Engineer: How does a small protein grip a surface that is largely greasy helix, broken up by serines, charged side chains and exposed backbone? Burying carbon is useful, but any polar group buried with it needs a partner.

The target is a lantibiotic biosynthesis protein from Lactiplantibacillus: MAEENIIVGICGAGTILGIPEYLAMLSSRVGHVRVIATKNATQVMSETALSMVCEHVYTDDISFKGDQNHISLSRWADMMIFLPATANTIGKLANGIADTFLTTTALAFNKKKVIFPSMNNLMWENTLVQENLSKLDKFGFDVYKPIMDQTFEIASQKMRRNITIPSLTEVLKQLNETYGTSLSIK

The starting minibinder has 65 residues: RRFKFPGLSGEELLQAYKELIKIYFPSLLATPEGKEFLFDFSLDVVVSNGVPEDKAERVLDEAIN

In silico complex, binder last:
Amino acid sequence: MAEENIIVGICGAGTILGIPEYLAMLSSRVGHVRVIATKNATQVMSETALSMVCEHVYTDDISFKGDQNHISLSRWADMMIFLPATANTIGKLANGIADTFLTTTALAFNKKKVIFPSMNNLMWENTLVQENLSKLDKFGFDVYKPIMDQTFEIASQKMRRNITIPSLTEVLKQLNETYGTSLSIK
Amino acid sequence: RRFKFPGLSGEELLQAYKELIKIYFPSLLATPEGKEFLFDFSLDVVVSNGVPEDKAERVLDEAIN
């Protein structure tokens, strides 16, 4: 399978500021990368910064008709990657909710969808989140295991745990192991 | 298929790109291999947008190395 056309969905998780280097590496290893950024993602990451690492940036506050809509984008893409995916987006995907450009495009997309979750540990441990992830796995999504990142919270005097996306090297390794013939860069 | 920065001139684009490198590419800046990739990637982006190659090389070398 040629892995030349990739949609990357970017959600408003705490790891979003590190995403441009993931996109740069993806863009250099696959043919084409386009980004859909949620409203929360664009409040943290400028559209200009994303534009330096992909071919086009779509945002949730854009309404399109004609050839710049969710259907034409879905037909263009060979794969969708959610990097990072928040608990909110995971829940919408698992339950067929299509209320944003990202979720509407995902619902119309009938090829491989890949999930890299990121959220705080309390949300991760919530059985509703775990049930939603299980549903996505059953529905043919490839859900990748996140890593735990621990920080000390001074106010509470407790370690705070977040789950986040793997390192750049590990994400590329996991994608290569699953889709390996498609990571040639021209 | 080249990446584009609408509304920026070659010089404005190079300066904006230089300022963004340290914010958005910290893992790539942490190793010699990452720096080499970032230099080549960034050079291609800025030259494709009209920045003269010799100027781009000097500014990007300073920003990355």
């Amino acid at each position: 399978m040629a892995e030349e056309n990739i949609i990357v969905g970017i959600c408003g998780a705490g790891t979003i500021l590190g995403i441009p280097e993931y996109l740069a590496m993806l863009s250099s290893r696959v043919g084409h990368v386009r980004v859909i950024a949620t409203k929360n993602a664009t409040q943290v990451m400028s559209e200009t910064a994303l534009s330096m690492v992909c071919e086009h940036v779509y945002t949730d506050d854009i309404s399109f008709k004609g050839d710049q809509n969710h259907i034409s984008l879905s037909r263009w893409a060979d794969m969708m990657i959610f990097l990072p995916a928040t608990a909110n987006t995971i829940g919408k995907l698992a339950n067929g909710i299509a209320d944003t450009f990202l979720t509407t495009t995902a619902l119309a997309f009938n090829k491989k969808k890949v999930i890299f979750p990121s959220m705080n540990n309390l949300m991760w441990e919530n059985t509703l989140v775990q049930e939603n992830l299980s549903k996505l796995d059953k529905f043919g999504f490839d859900v990748y295991k996140p890593i735990m990142d621990q920080t000390f919270e001074i106010a509470s005097q407790k370690m705070r745990r977040n789950i986040t996306i793997p390192s750049l090297t590990e994400v590329l390794k996991q994608l290569n192991e699953t889709y390996g013939t498609s990571l040639s860069i021209k | 298929r080249r990446f584009k920065f609408p509304g920026l001139s070659g010089e404005e684009l190079l300066q904006a790109y230089k300022e963004l490198i340290k914010i958005y590419f910290p893992s790539l800046l942490a190793t010699p291999e990452g720096k080499e990739f970032l230099f080549d990637f960034s050079l291609d982006v800025v030259v494709s947008n009209g920045v003269p190659e010799d100027k781009a090389e000097r500014v990007l070398d300073e920003a990355i190395n």

Analyst: Every structure and outcome here is a prediction, with no measured affinity behind it. The starting design, our initial running best, has no reliably predicted placement on the target.

Engineer: What does R1H+F25V do?

Analyst: It underperforms the start in silico. Both edits shrink binder loop residues, and with neither design docking convincingly, contacts cannot explain the drop.

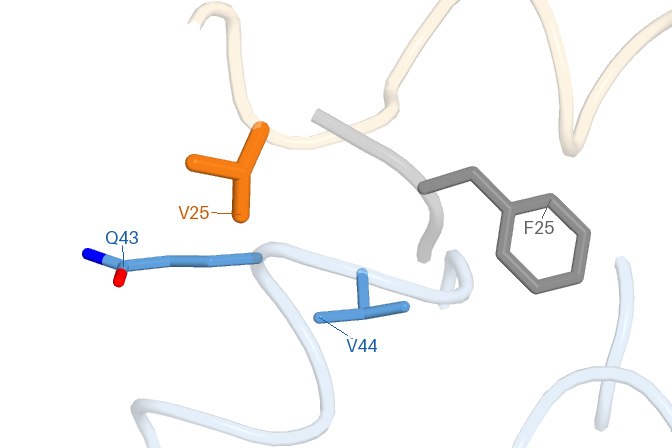
F25V near target Gln43 and Val44, with the old side chain gray, the new one orange and target residues blue, as in all close-ups. In every panel, a dashed line is a polar contact in that particular model; the discussion ignores those that don't recur across predictions.

Engineer: And F3M+F5W, in the binder's opening loop?

Analyst: That comes out about level, so the start stays. Met3 lies against target Ser51, Val53 and Cys54, and Trp5 against Thr48 and Met52. The phenylalanines had no dependable contacts, yet these new ones bring no clear advantage.

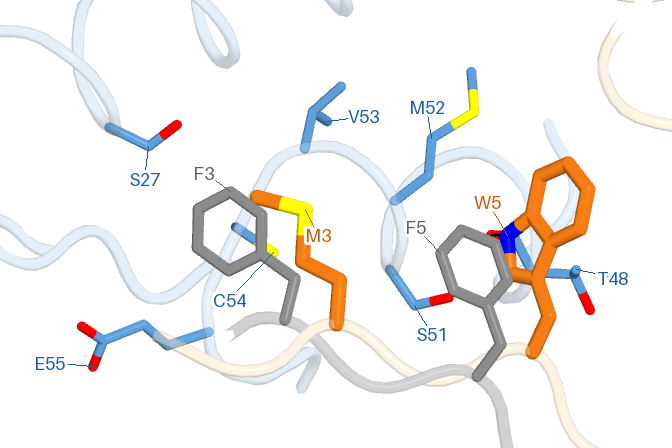
F3M+F5W with target Thr48, Ser51, Met52, Val53 and Cys54.

Engineer: What about L20R+F25W+L28A?

Analyst: This candidate underperforms. It puts a charge in the binder's first helix, enlarges a loop ring and trims the second helix. Placement remains uncertain, so the cause is unclear.

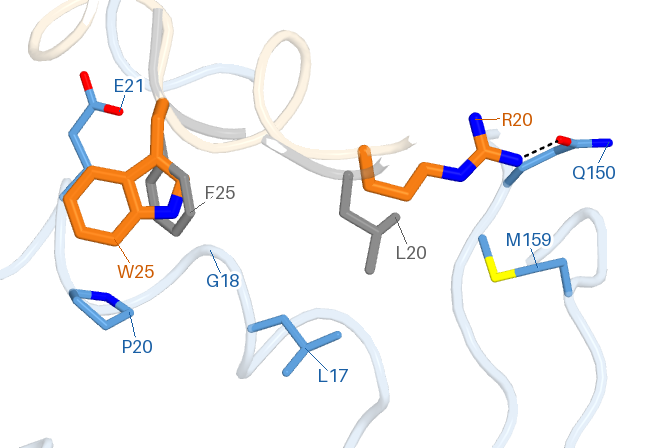
L20R and F25W near target Leu17, Pro20 and Glu21.

Engineer: How does Y17P+F37W+F41M fare?

Analyst: It also underperforms the start, again without a trustworthy pose. Proline may disrupt the binder's first helix, but the two edits in the third helix could matter as well.

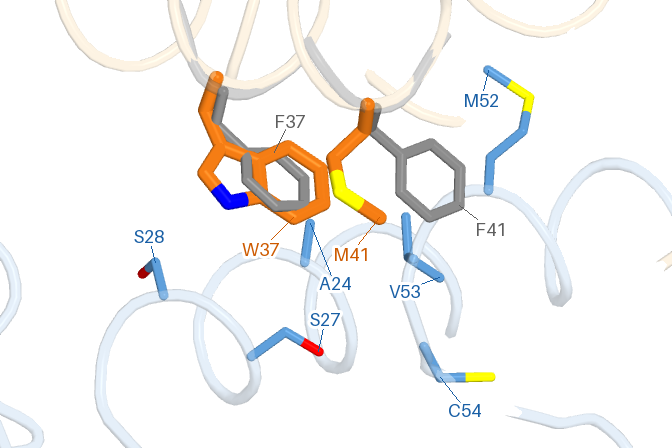
F37W and F41M near target Ala24, Ser27, Ser28 and Met52.

Engineer: What happens with Y24H+S27N+F41Y?

Analyst: It outperforms the start in silico and becomes the running best, now with a defined pose. In the binder's first helix, His24 hydrogen-bonds to the backbone of target Leu17 and nestles against that residue, Pro20, Met45 and Ala49. In the second, Asn27 bonds to target Glu21 through both backbone and side chain. In the third, Tyr41 rests on target Ala24 and bonds to Ser27. These directional bonds plausibly fix the orientation of an otherwise greasy contact, though no single edit can claim the gain.

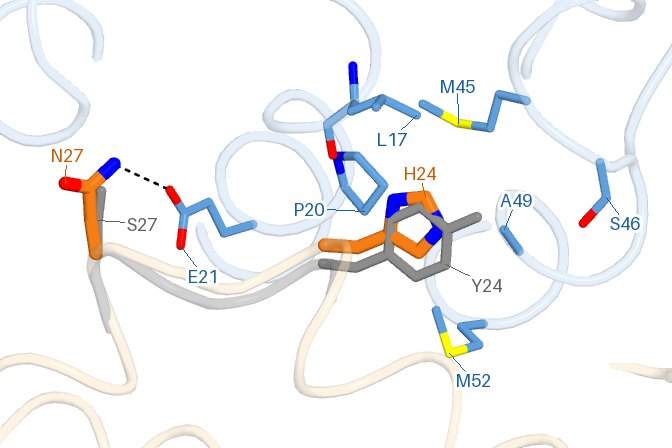
Y24H and S27N with target Leu17, Pro20, Glu21, Met45 and Ala49.

Engineer: From that design, what does L20F+Y41M give?

Analyst: It underperforms by a wide margin, and the pose becomes unreliable. Binder Leu20 had been seated on target Thr48, Ala49 and Met52, where a rigid ring may fit poorly. Met41 also lacks the hydroxyl that reached target Ser27.

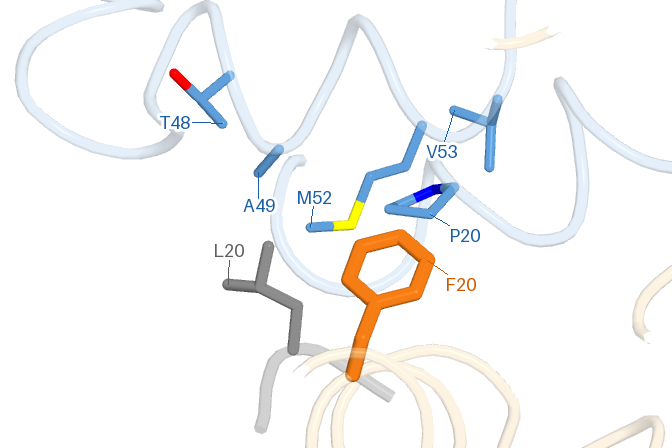
L20F with target Thr48, Ala49 and Met52.

Engineer: And L20V+F25H?

Analyst: The candidate badly underperforms the running best and no longer settles on the target. Binder Phe25 covered target Pro20, Glu21, Met52 and Val53. Histidine is more polar and valine is shorter than leucine, so both edits could weaken the hydrophobic center.

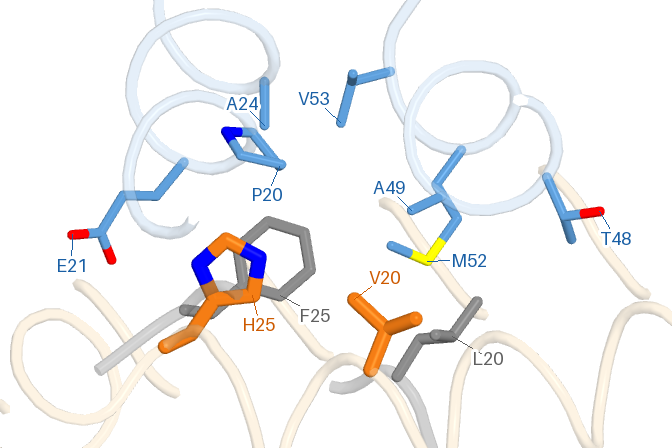
L20V+F25H, overlaid on the earlier pose, with target Pro20, Ala49, Met52 and Val53.

Engineer: How about R2K+L28F?

Analyst: This pair outperforms the running best and replaces it. Binder position 2 makes no lasting contact as either residue. Phe28 keeps leucine's backbone bond to target Glu21 and its contact with Glu21 and Leu168, and also reaches Met25. Elsewhere, binder Tyr41 picks up target Ser28, while His24 stops leaning on Leu17 but keeps its bond there. The ring's broader coverage is the likelier cause, although it is not tested alone.

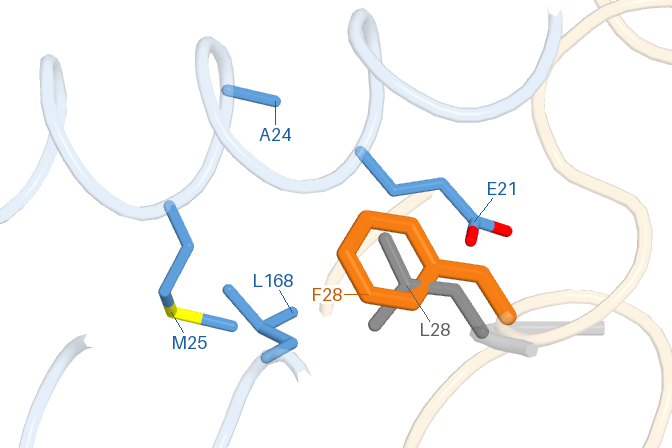
L28F with target Glu21, Met25 and Leu168.

Engineer: What comes of R1Y+I21W?

Analyst: It heavily underperforms, leaving no convincing pose. Binder Arg1 had hydrogen-bonded to the backbone of target Ser27, while Ile21 only grazed Met52. Losing that bond could hurt, as could forcing tryptophan into the first helix.

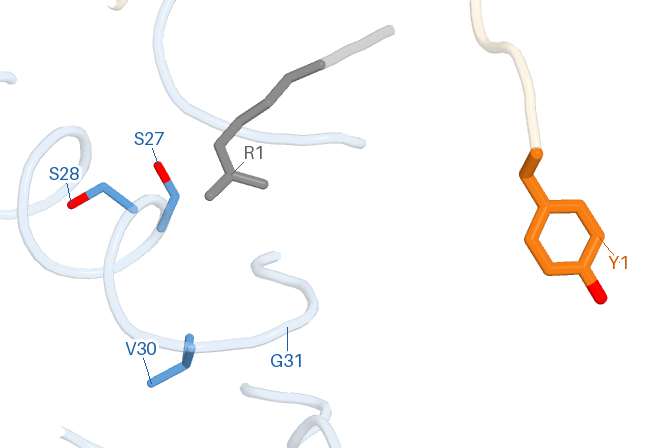
R1Y, overlaid on the earlier pose, near target Ser27 and Ser28.

Engineer: What is the outcome for H24W+F37Y?

Analyst: The pair underperforms sharply, and the binder docks differently. Trp24 gives up histidine's bond to target Leu17, instead making a backbone bond with Ser46 and lying on Thr48, Ala49 and Met52. Binder Phe37 had covered target Ala24, Met25 and Ser28, whereas Tyr37 meets Leu17, Phe152 and Met159. Perhaps the original arrangement cannot accommodate the extra bulk or the hydroxyl.

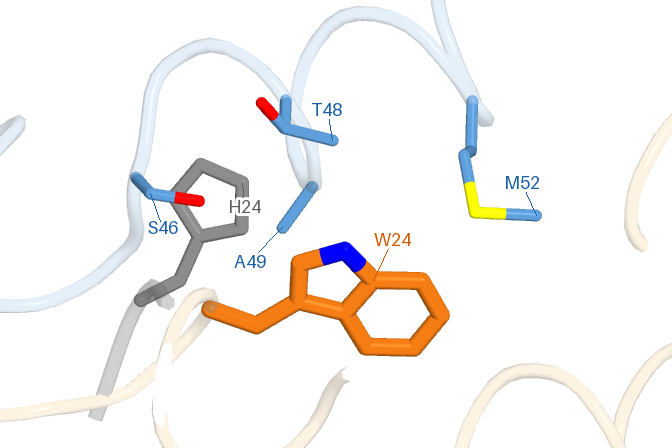
H24W with target Ser46, Thr48, Ala49 and Met52.

Engineer: And L20I+Y41L?

Analyst: Here the candidate greatly underperforms and its placement turns uncertain. Isoleucine matches leucine's size but branches nearer the backbone, which may spoil the fit against target Thr48, Ala49 and Met52. Binder Leu41 lacks both the ring that lay on target Ala24 and Ser28 and the hydroxyl for Ser27.

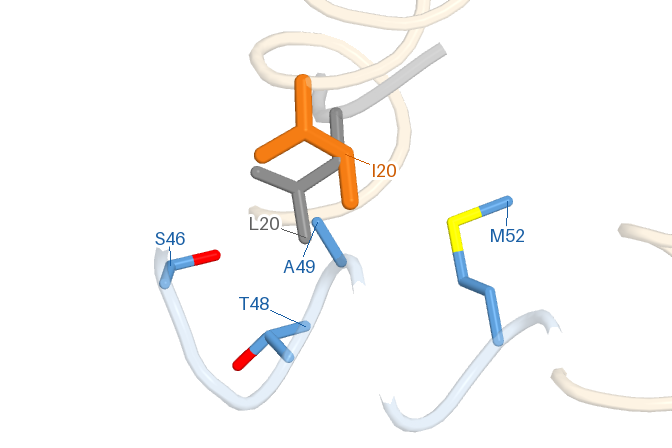
L20I with target Thr48, Ala49 and Met52.

Engineer: What about F25K+N27R?

Analyst: It underperforms severely, with no dependable pose. Positive charge might seem to suit target Glu21, which both old residues touched. But Lys25 replaces a ring on a mostly nonpolar patch, and Arg27 may be too long to reproduce asparagine's bonding.

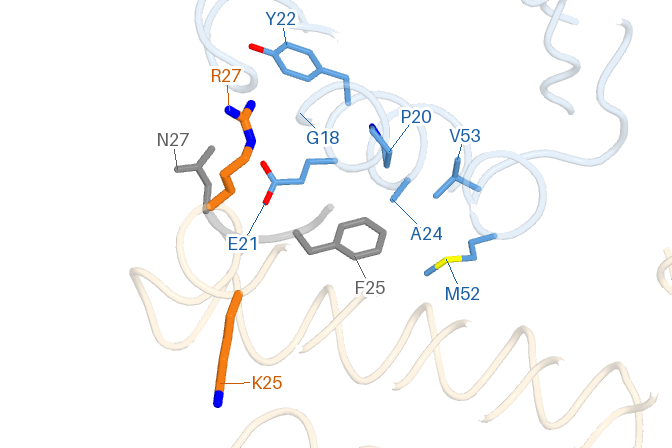
F25K+N27R, overlaid on the earlier pose, with target Pro20, Glu21, Met52 and Val53.

Engineer: How does F28W+Y41V do?

Analyst: This candidate, too, substantially underperforms and loses its defined pose. Tryptophan may overfill binder Phe28's place by target Met25 and Leu168. Valine, like methionine and leucine at binder position 41, cannot offer a side-chain bond to target Ser27, so that omission is a recurring suspect.

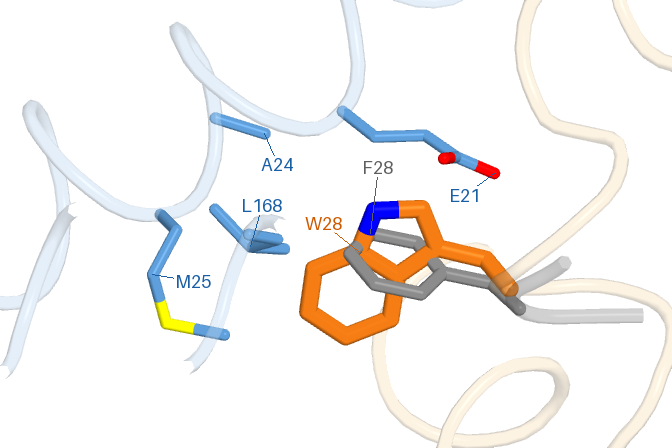
F28W with target Glu21, Met25 and Leu168.

Engineer: And I21L+F25I?

Analyst: It underperforms the running best, and the pose shifts. Binder Leu21 loses isoleucine's faint touch on target Met52. Ile25 leaves phenylalanine's patch around target Pro20 and Val53 and merely brushes Gln43 and Val44. That suggests hydrophobicity alone is insufficient there, and the flat ring matters.

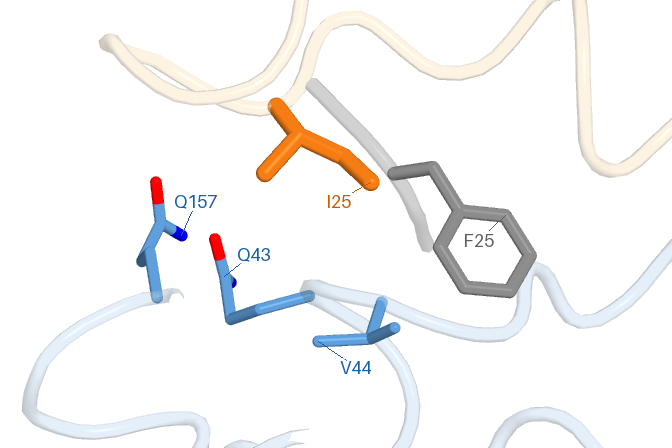
F25I near target Gln43 and Val44.

Engineer: What does F5N+P6R do?

Analyst: It outperforms by a wide margin in silico and becomes the running best. Binder Phe5 lay on target Ser51 and Met52, whereas Asn5 hydrogen-bonds to the backbone of Ser51 and Cys54. Binder Pro6 hardly reached target Glu47 and Ser51. Arg6 makes a backbone-to-backbone bond with Glu55 and rests on His56.

The surroundings adjust as well. Binder Leu8 and Leu13 gain contact with target Ser51, and Ala16 with Met52. Binder Arg1 loses its bond to target Ser27, Lys4 its bond to Ser51, and Phe3 its contact with Met52.

The loop seems to benefit from pairing with exposed target backbone, and removing proline frees a backbone NH. Arg6 does sit near the like charge of target Arg34, so arginine itself may not be ideal, and the two edits are not separated.

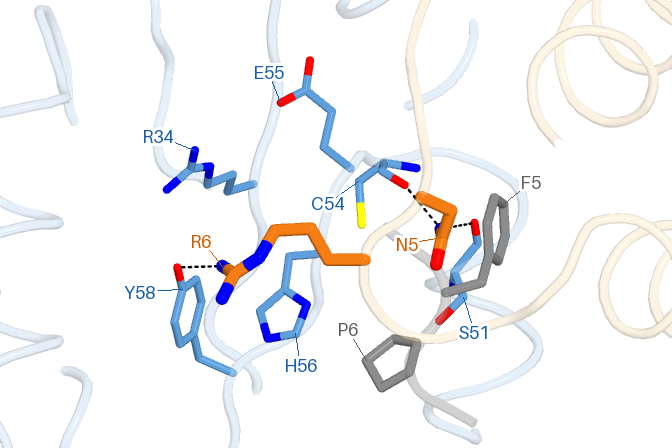
F5N+P6R with target Arg34, Ser51, Cys54, Glu55 and His56.

Engineer: And F25Q+F28Y?

Analyst: That underperforms by a long way, in a different pose. Binder Gln25 holds no persistent contact, and Tyr28 leaves target Glu21, Met25 and Leu168 for Leu17, Phe152 and Ile154. Both edits add polarity where phenylalanines had been sheltered, which probably disfavors the earlier arrangement.

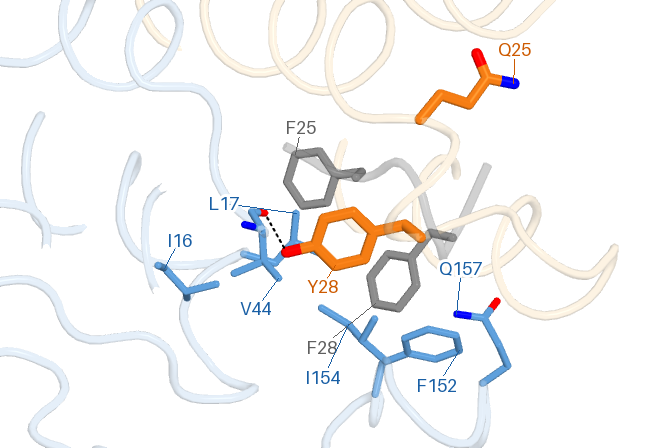
F25Q+F28Y near target Leu17, Phe152 and Ile154.

Engineer: Which design is best overall?

Analyst: The one carrying R2K+F5N+P6R+Y24H+S27N+L28F+F41Y. It far outperforms the start in silico and has a confidently predicted interface.

Its sequence is: RKFKNRGLSGEELLQAYKELIKIHFPNFLATPEGKEFLFDYSLDVVVSNGVPEDKAERVLDEAIN

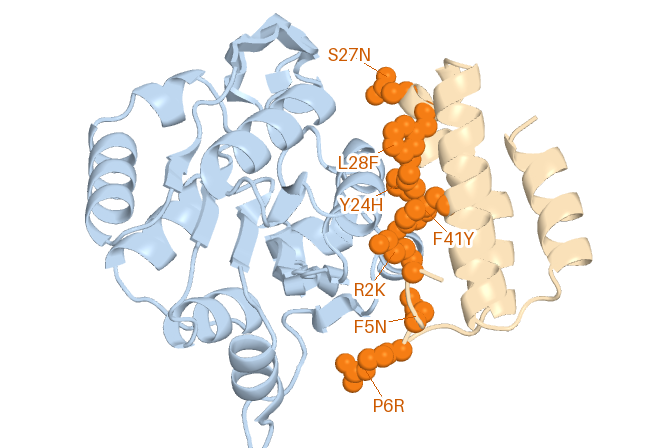
The final complex, with the target pale blue, the binder pale orange and side chains that differ from the start as orange spheres.

Engineer: So what does this target want from a binder?

Analyst: The predictions favor a closely fitted hydrophobic center. Binder Leu20 sits on target Ala49 and Met52, Phe25 on Pro20, Met52 and Val53, Phe28 on Met25 and Leu168, and Phe37 on Ala24, Met25 and Ser28.

Around it they favor well-placed hydrogen bonds. Binder His24 reaches the backbone of target Leu17, Asn27 reaches Glu21, Tyr41 reaches Ser27, and Tyr17 reaches the backbone of Met52. In the opening loop, a small polar residue like Asn5 and a non-proline backbone at position 6 suit the target's stretch from Ser51 to Glu55.

They disfavor reshaping binder Leu20, replacing Phe25, putting tryptophan at 21, 24 or 28, adding hydroxyls to Phe28 or Phe37, and making position 41 aliphatic. Since every candidate combines edits, these preferences are inferred for each position rather than isolated.